# Designing a minibinder for muconolactone Delta-isomerase

The target is muconolactone Delta-isomerase from Actinomycetota.

Target sequence: MPEYLVRIALKRPDTIDDRTWAAVLDAERAVGLDYRRRGAIQRIWRVPGTTSNVGIWSAPDVSELDQLLAGLPAFRYLTIKVEALARHYLEADQ

Starting binder sequence: SAYIDRESYREGRRLARTADSSMRLFSFTRDGGRRRLTLAVVERPEEDGEVAVFRFTVPVPESEPLDDVVRRYEALSPDEQEAAIAEAFAAQ

A model of the two together, with the target as the first chain:
Amino acid sequence: MPEYLVRIALKRPDTIDDRTWAAVLDAERAVGLDYRRRGAIQRIWRVPGTTSNVGIWSAPDVSELDQLLAGLPAFRYLTIKVEALARHYLEADQ
Amino acid sequence: SAYIDRESYREGRRLARTADSSMRLFSFTRDGGRRRLTLAVVERPEEDGEVAVFRFTVPVPESEPLDDVVRRYEALSPDEQEAAIAEAFAAQ
């Protein structure tokens, strides 16, 4: 199944209160764990000192990946960059 | 970067007219609902994978399924590839 390099930056709006923001983050965590369990997120890292992450995502095609990303509860507060990946010759079975 | 300088533009158009080139998804971004798609014009390598030799970025209307747009670019003929690069350069 195709894999994608996904970079996500999260920005809290200045106008959102703490309770509402906490609810957004709780919902995001729940969906993120579900995506991990289903294999949609293969690996994910925190960029140190930031609210940004980098991950390897797996989806049948880029439209399915876009739908998964749009399904994130924090979606409206995200900036997302997706890079397509191809198999490297070092991954080839000899 | 999305910026295409004149030298890169000329090379990209020249490459797009070859029978060996193809257009592939390189990346896409989402920011506040806006979508931008970066395409690579790639040379078919003799070994393990395609080598991207030119890249350009286009906006994607929110109403279009992203996969349909990607497939449309991947299916372009050489003349259509050249026209797509020219349009992207003119729009910057």

Every structure and effect on binding described here is computed rather than measured.

## The binder's first strand

What does the replacement Ser27Lys do in the first strand of the starting binder?

Result: Predicted affinity decreases. The start remains the reference, meaning the best design so far, on which each candidate is built. Neither design can be placed reliably on the target, so contacts cannot explain the loss.

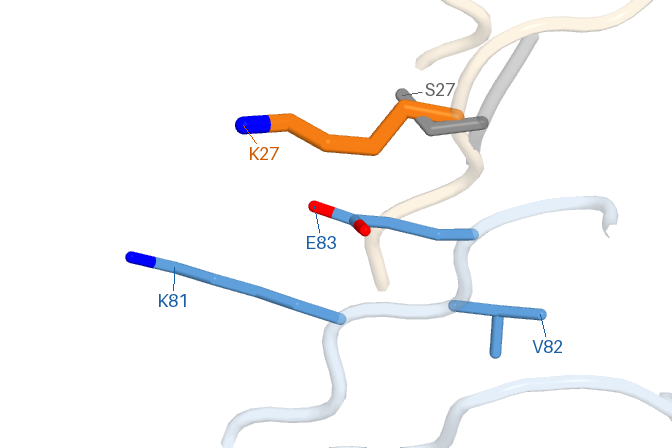
Ser27Lys, with the old side chain in gray, the new one in orange, and target Lys81, Val82 and Glu83 in blue. Here and below, any dashes link polar atoms that lie close in one sampled model; only those that persist from model to model count as bonds in the text.

Does Arg30Lys, which keeps a positive charge further along this strand, make a difference?

Result: Predicted affinity is about the same, and Arg30 stays. This candidate does have a well-defined pose, in which Lys30 hydrogen-bonds to the backbone of target Phe75 and Leu78, lies against Phe75 and Ile80, and pairs its backbone with Ile80.

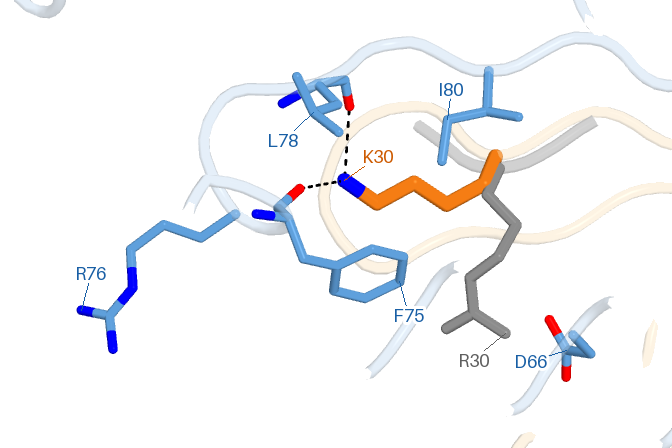
Arg30Lys beside target Asp66, Phe75, Leu78 and Ile80.

What about Arg30His, a shorter and mostly neutral side chain?

Result: By the model, this candidate is about as likely to bind as the reference, and it is set aside. Its placement is too uncertain to assign contacts.

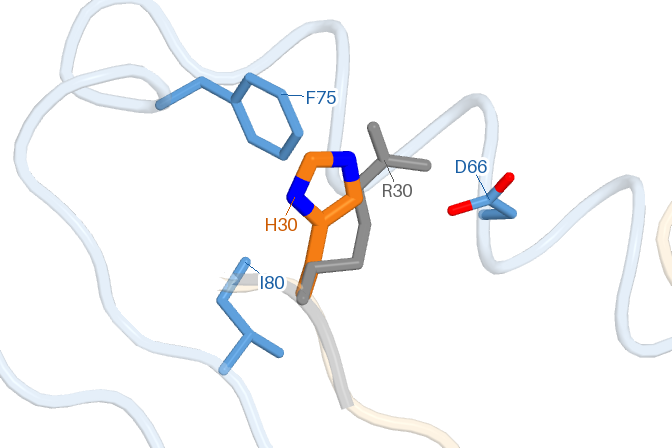
Arg30His with target Asp66, Phe75 and Ile80.

How does Phe28Glu fare, exchanging an aromatic ring for an acid on the same strand?

Result: It is expected to reduce affinity, so Phe28 stays. The position may need a nonpolar group, although neither design has a dependable pose to show why.

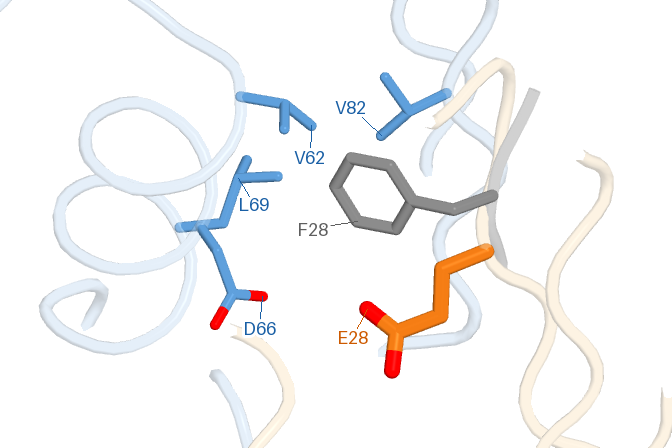
Phe28Glu near target Val62, Asp66, Leu69 and Val82.

## The strand and the surrounding helices

What follows when Phe89Ala removes a ring from the binder's third helix?

Result: The replacement is computed to be roughly neutral and is not kept. Ala89 has no lasting contact with the target.

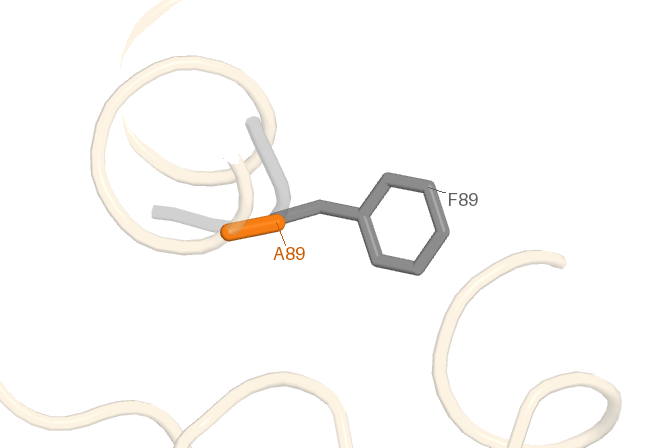
Phe89Ala, with no target residue close enough to draw.

How does Phe26Ala + Asp67Ser perform, altering the first strand and second helix together?

Result: Predicted affinity increases, and this candidate becomes the reference. The binder now has a credible pose. Its Ala26 makes a backbone hydrogen bond with target Ala84, as paired strands do, while its Ser67 hydrogen-bonds to target Ser63 through both side chain and backbone. Removing a negative charge near target Asp61 may help, but neither replacement can be credited alone.

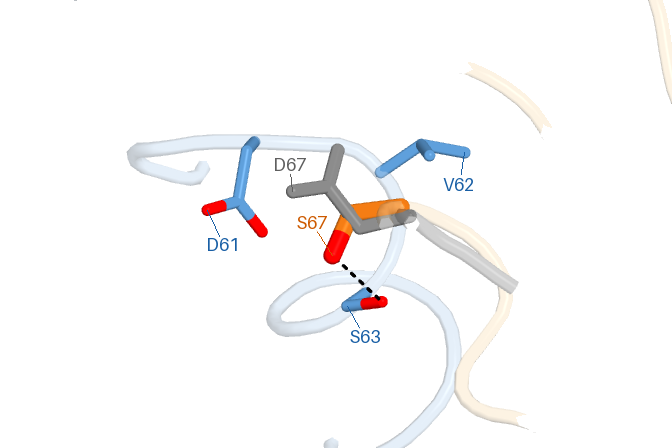
Asp67Ser beside target Asp61, Val62 and Ser63.

What is the effect of Phe28Val + Asp48Tyr, in the first strand and a loop?

Result: The pair is predicted to destabilize the complex and is dropped. In the reference, binder Phe28 nestles among target Val62, Leu65, Leu69 and Val82, while binder Asp48 only grazes target Arg87. The candidate has no reliable pose. Valine may be too small for that hydrophobic patch, though the loop replacement could also contribute.

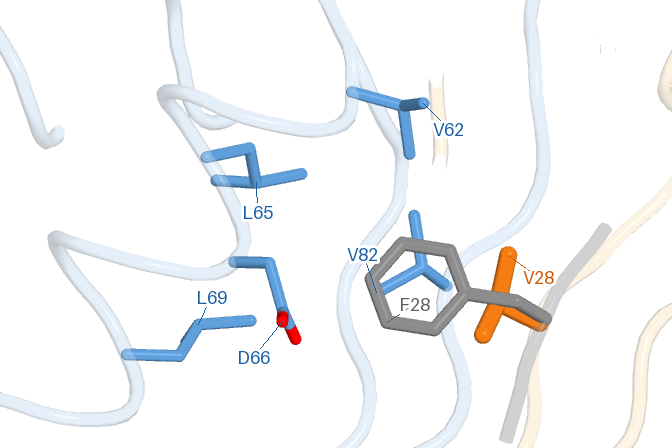
Phe28Val among target Val62, Leu65, Leu69 and Val82.

How does Ser27Lys behave in the present reference?

Result: Predicted affinity hardly moves, and serine stays. Ser27 rests against target Glu83, whereas lysine only brushes Val82 and Glu83. An opposite charge nearby does not guarantee a salt bridge.

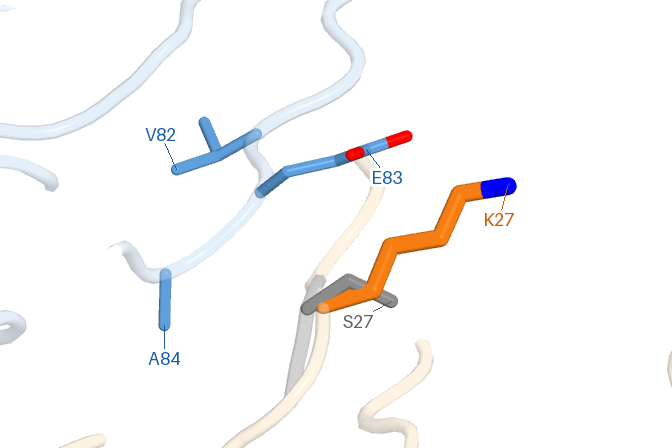
Ser27Lys alongside target Val82, Glu83 and Ala84.

Does Thr29Val, exchanging a hydroxyl for a methyl in the first strand, matter?

Result: Affinity is expected to stay similar, so Thr29 is retained. Both branched side chains lean on target Lys81, which suggests that the hydroxyl is dispensable. Added packing between binder Asp31 and target Thr79 brings no evident benefit.

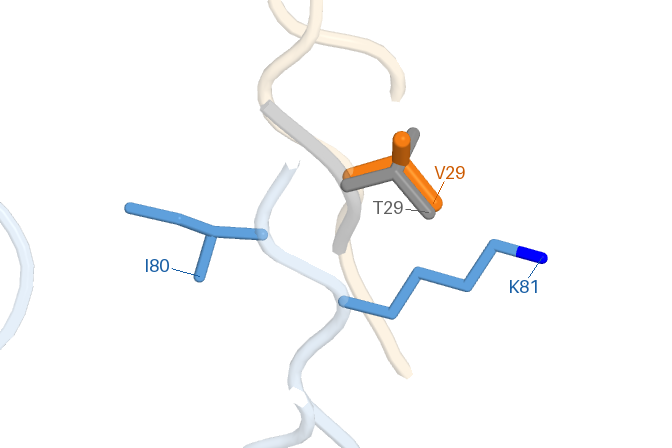
Thr29Val next to target Ile80 and Lys81.

What happens when Leu66Ser puts a small polar residue in the binder's second helix?

Result: Predicted affinity decreases sharply, and leucine stays. Binder Leu66 sits against target Val62 and Asp66, and its backbone hydrogen-bonds to target Ser63. With serine the pose becomes uncertain, plausibly because leucine's nonpolar bulk helps seat the binder on this target helix.

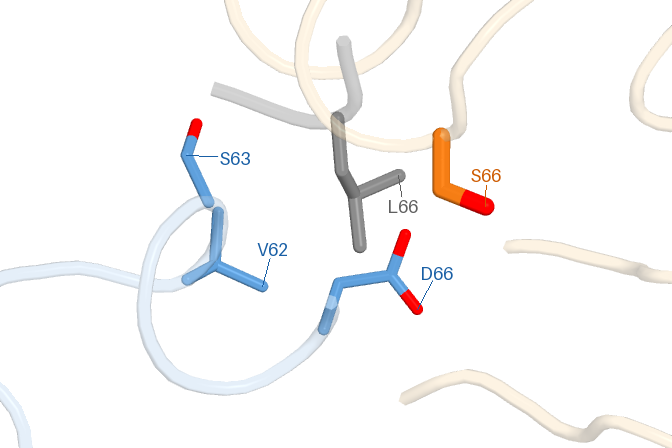
Leu66Ser facing target Val62, Ser63 and Asp66.

What does Ala26Val + Ser27Met do by enlarging two neighbors in the first strand?

Result: The pair is computed to be about neutral and is not carried forward. Val26 keeps the backbone bond to target Ala84, and Met27 reaches target Lys81 as well as Glu83. Touching more of these charged residues apparently adds little.

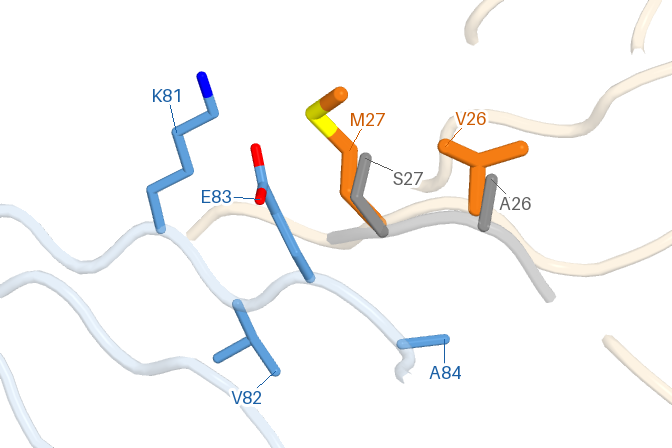
Ala26Val + Ser27Met along target Lys81, Val82, Glu83 and Ala84.

How does Asp31Leu + Leu66Phe fare, in the first strand and second helix?

Result: By the model, this candidate is less likely to bind, and the reference stands. Leucine cannot reproduce the side-chain hydrogen bond from binder Asp31 to target Thr79, and a rigid ring may fit poorly against target Val62 and Asp66. With two replacements and no trustworthy pose, the cause remains open.

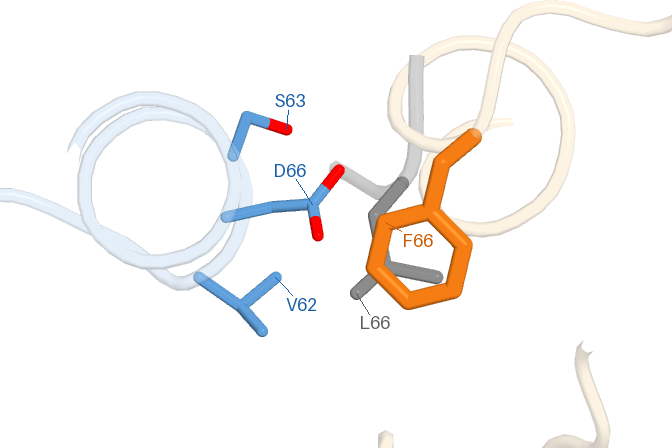
Leu66Phe with target Val62, Ser63 and Asp66.

## The binder's strands and positions outside the interface

What does Phe28Ile do, keeping this first-strand position hydrophobic?

Result: It is computed to be unfavorable, and Phe28 is kept. The ring spans the target's helix at Val62, Leu65 and Leu69 and its strand at Val82, whereas isoleucine yields no settled pose. Together with the glutamate and valine candidates, this suggests that size and shape matter as well as nonpolar character.

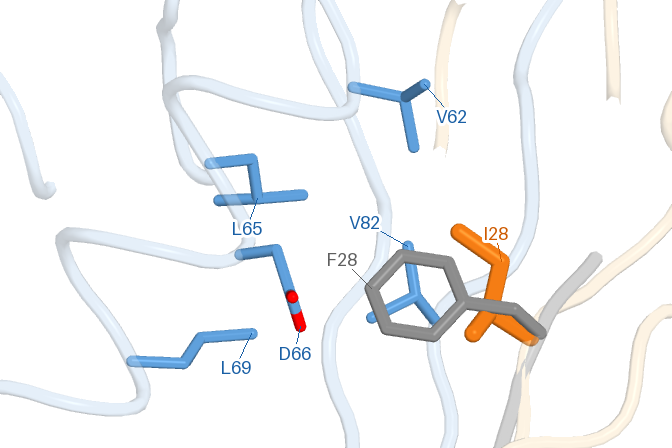
Phe28Ile amid target Val62, Leu65, Leu69 and Val82.

What comes of Phe54Ala, in the binder's third strand?

Result: It is expected to enhance affinity and joins the reference. Neither residue makes persistent contact with the target, so the contacts do not explain the gain.

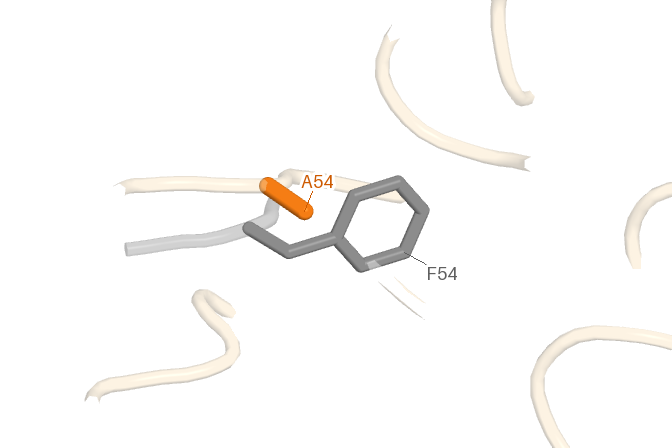
Phe54Ala, with no target residue within drawing range.

How does Ser27Gly perform, removing a side chain from the first strand?

Result: It is predicted to stabilize the complex and is carried forward. Serine's packing against target Glu83 gives way to faint contact with Val82, Glu83 and Ala84. Contacts alone do not account for this, though glycine's flexibility may let the paired strands settle more comfortably.

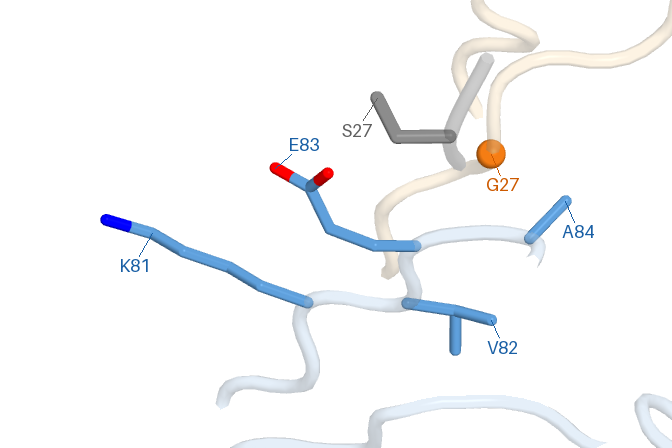
Ser27Gly opposite target Lys81, Val82, Glu83 and Ala84.

Does Pro78Ser, in the binder's third helix, have an effect?

Result: Predicted affinity is essentially unchanged, and proline stays. This fits a position where neither residue steadily engages the target.

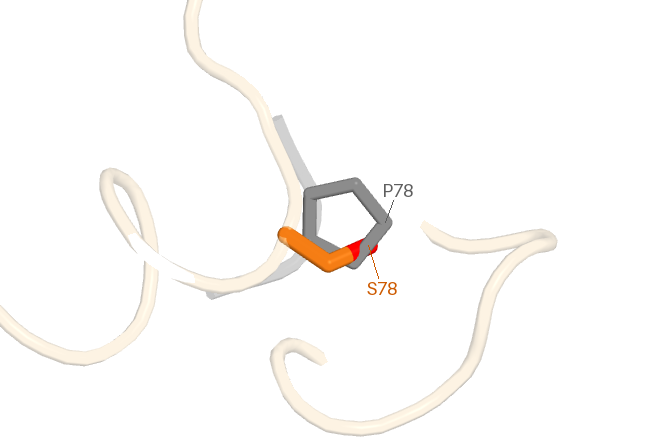
Pro78Ser, with no target residue near enough to show.

## Along the paired strands

What happens with Phe28Val + Arg30Lys, on the same face of the binder's first strand?

Result: The pair is computed to be strongly unfavorable and is rejected. Val28 keeps its packing and backbone bond with target Val82 but loses the ring's contacts with Val62, Leu65, Asp66 and Leu69. Lys30 lacks arginine's salt bridge to target Asp66, instead hydrogen-bonding to the backbone of Phe75 and Leu78.

Strand pairing survives, so the loss probably reflects a poorer hold on the target helix. The earlier neutral outcome of Arg30Lys points toward position 28, but that comparison uses a different reference.

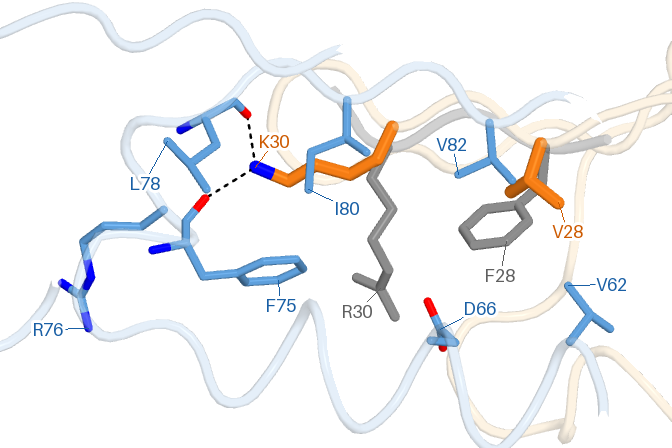
Phe28Val + Arg30Lys with target Val62, Asp66, Phe75, Leu78, Ile80 and Val82.

What does Ala26Tyr do, placing a polar aromatic side chain on this strand?

Result: Predicted affinity increases, making this candidate the reference. Tyr26 preserves the backbone bond to target Ala84 and adds both packing and a hydrogen bond to target Glu83. Binder Arg30 also gains packing against target Ile80. Tyrosine probably suits this spot because its ring can lie along glutamate's carbon chain while its hydroxyl meets the carboxylate.

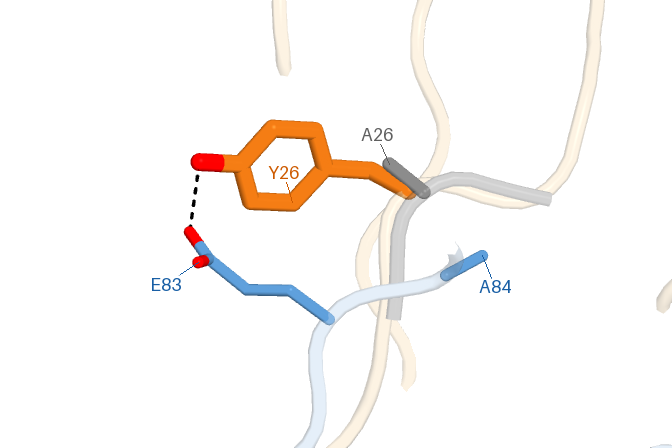
Ala26Tyr beside target Glu83 and Ala84.

How does Tyr26Val compare, given valine's general preference for strands?

Result: It is expected to reduce affinity, so tyrosine stays. The backbone bond to target Ala84 remains, but the contacts with Glu83 disappear, as does binder Arg30's packing against target Ile80. Like alanine, valine seems to supply only the backbone pairing.

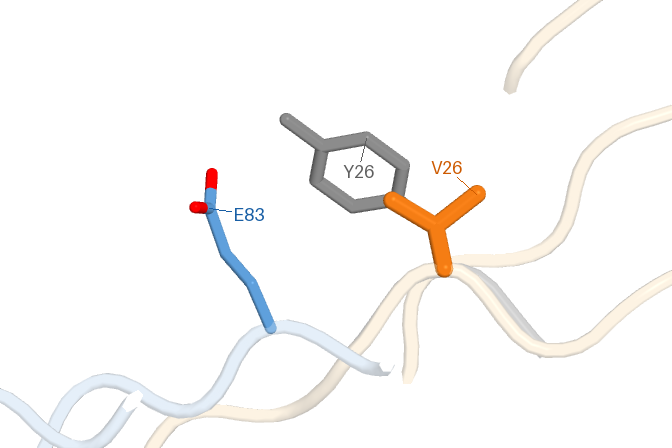
Tyr26Val near target Glu83.

## The whole interface

The best design overall carries Phe26Tyr + Ser27Gly + Phe54Ala + Asp67Ser relative to the start. By the model, it is far more likely to bind, and its interface is predicted with confidence.

Final binder sequence: SAYIDRESYREGRRLARTADSSMRLYGFTRDGGRRRLTLAVVERPEEDGEVAVARFTVPVPESEPLSDVVRRYEALSPDEQEAAIAEAFAAQ

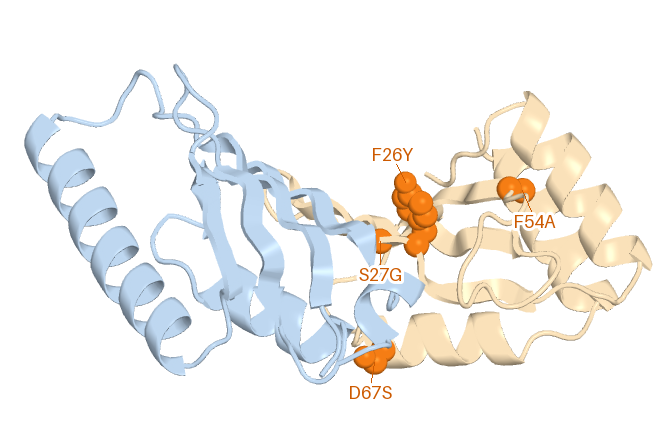
The final complex, with the target in pale blue, the binder in pale orange, and side chains that differ from the start as orange spheres.

The predictions favor a binder strand whose positions 26, 28 and 30 pair through the backbone with target Ala84, Val82 and Ile80. The preferred side chains are tyrosine at 26 to engage target Glu83, glycine at 27, and phenylalanine at 28 to fill the hydrophobic patch between the target's helix and strand. Binder Arg30 and Arg35 form salt bridges with target Asp66, although no candidate establishes their separate value. Binder Leu25 adds packing against target Val62 and Ala84, and either threonine or valine at 29 serves against target Lys81.

Beyond the strand, the predictions favor leucine at binder position 66, against target Val62 and Asp66. The best design also hydrogen-bonds from its Ser67 to target Asp61 and Ser63, and from its Asp48 to the backbone of target Tyr89. Alanine is preferred at binder position 54 for reasons the contacts do not reveal. The predictions argue against a smaller or charged residue at 28, serine at 66, and trading the tyrosine at 26 for valine.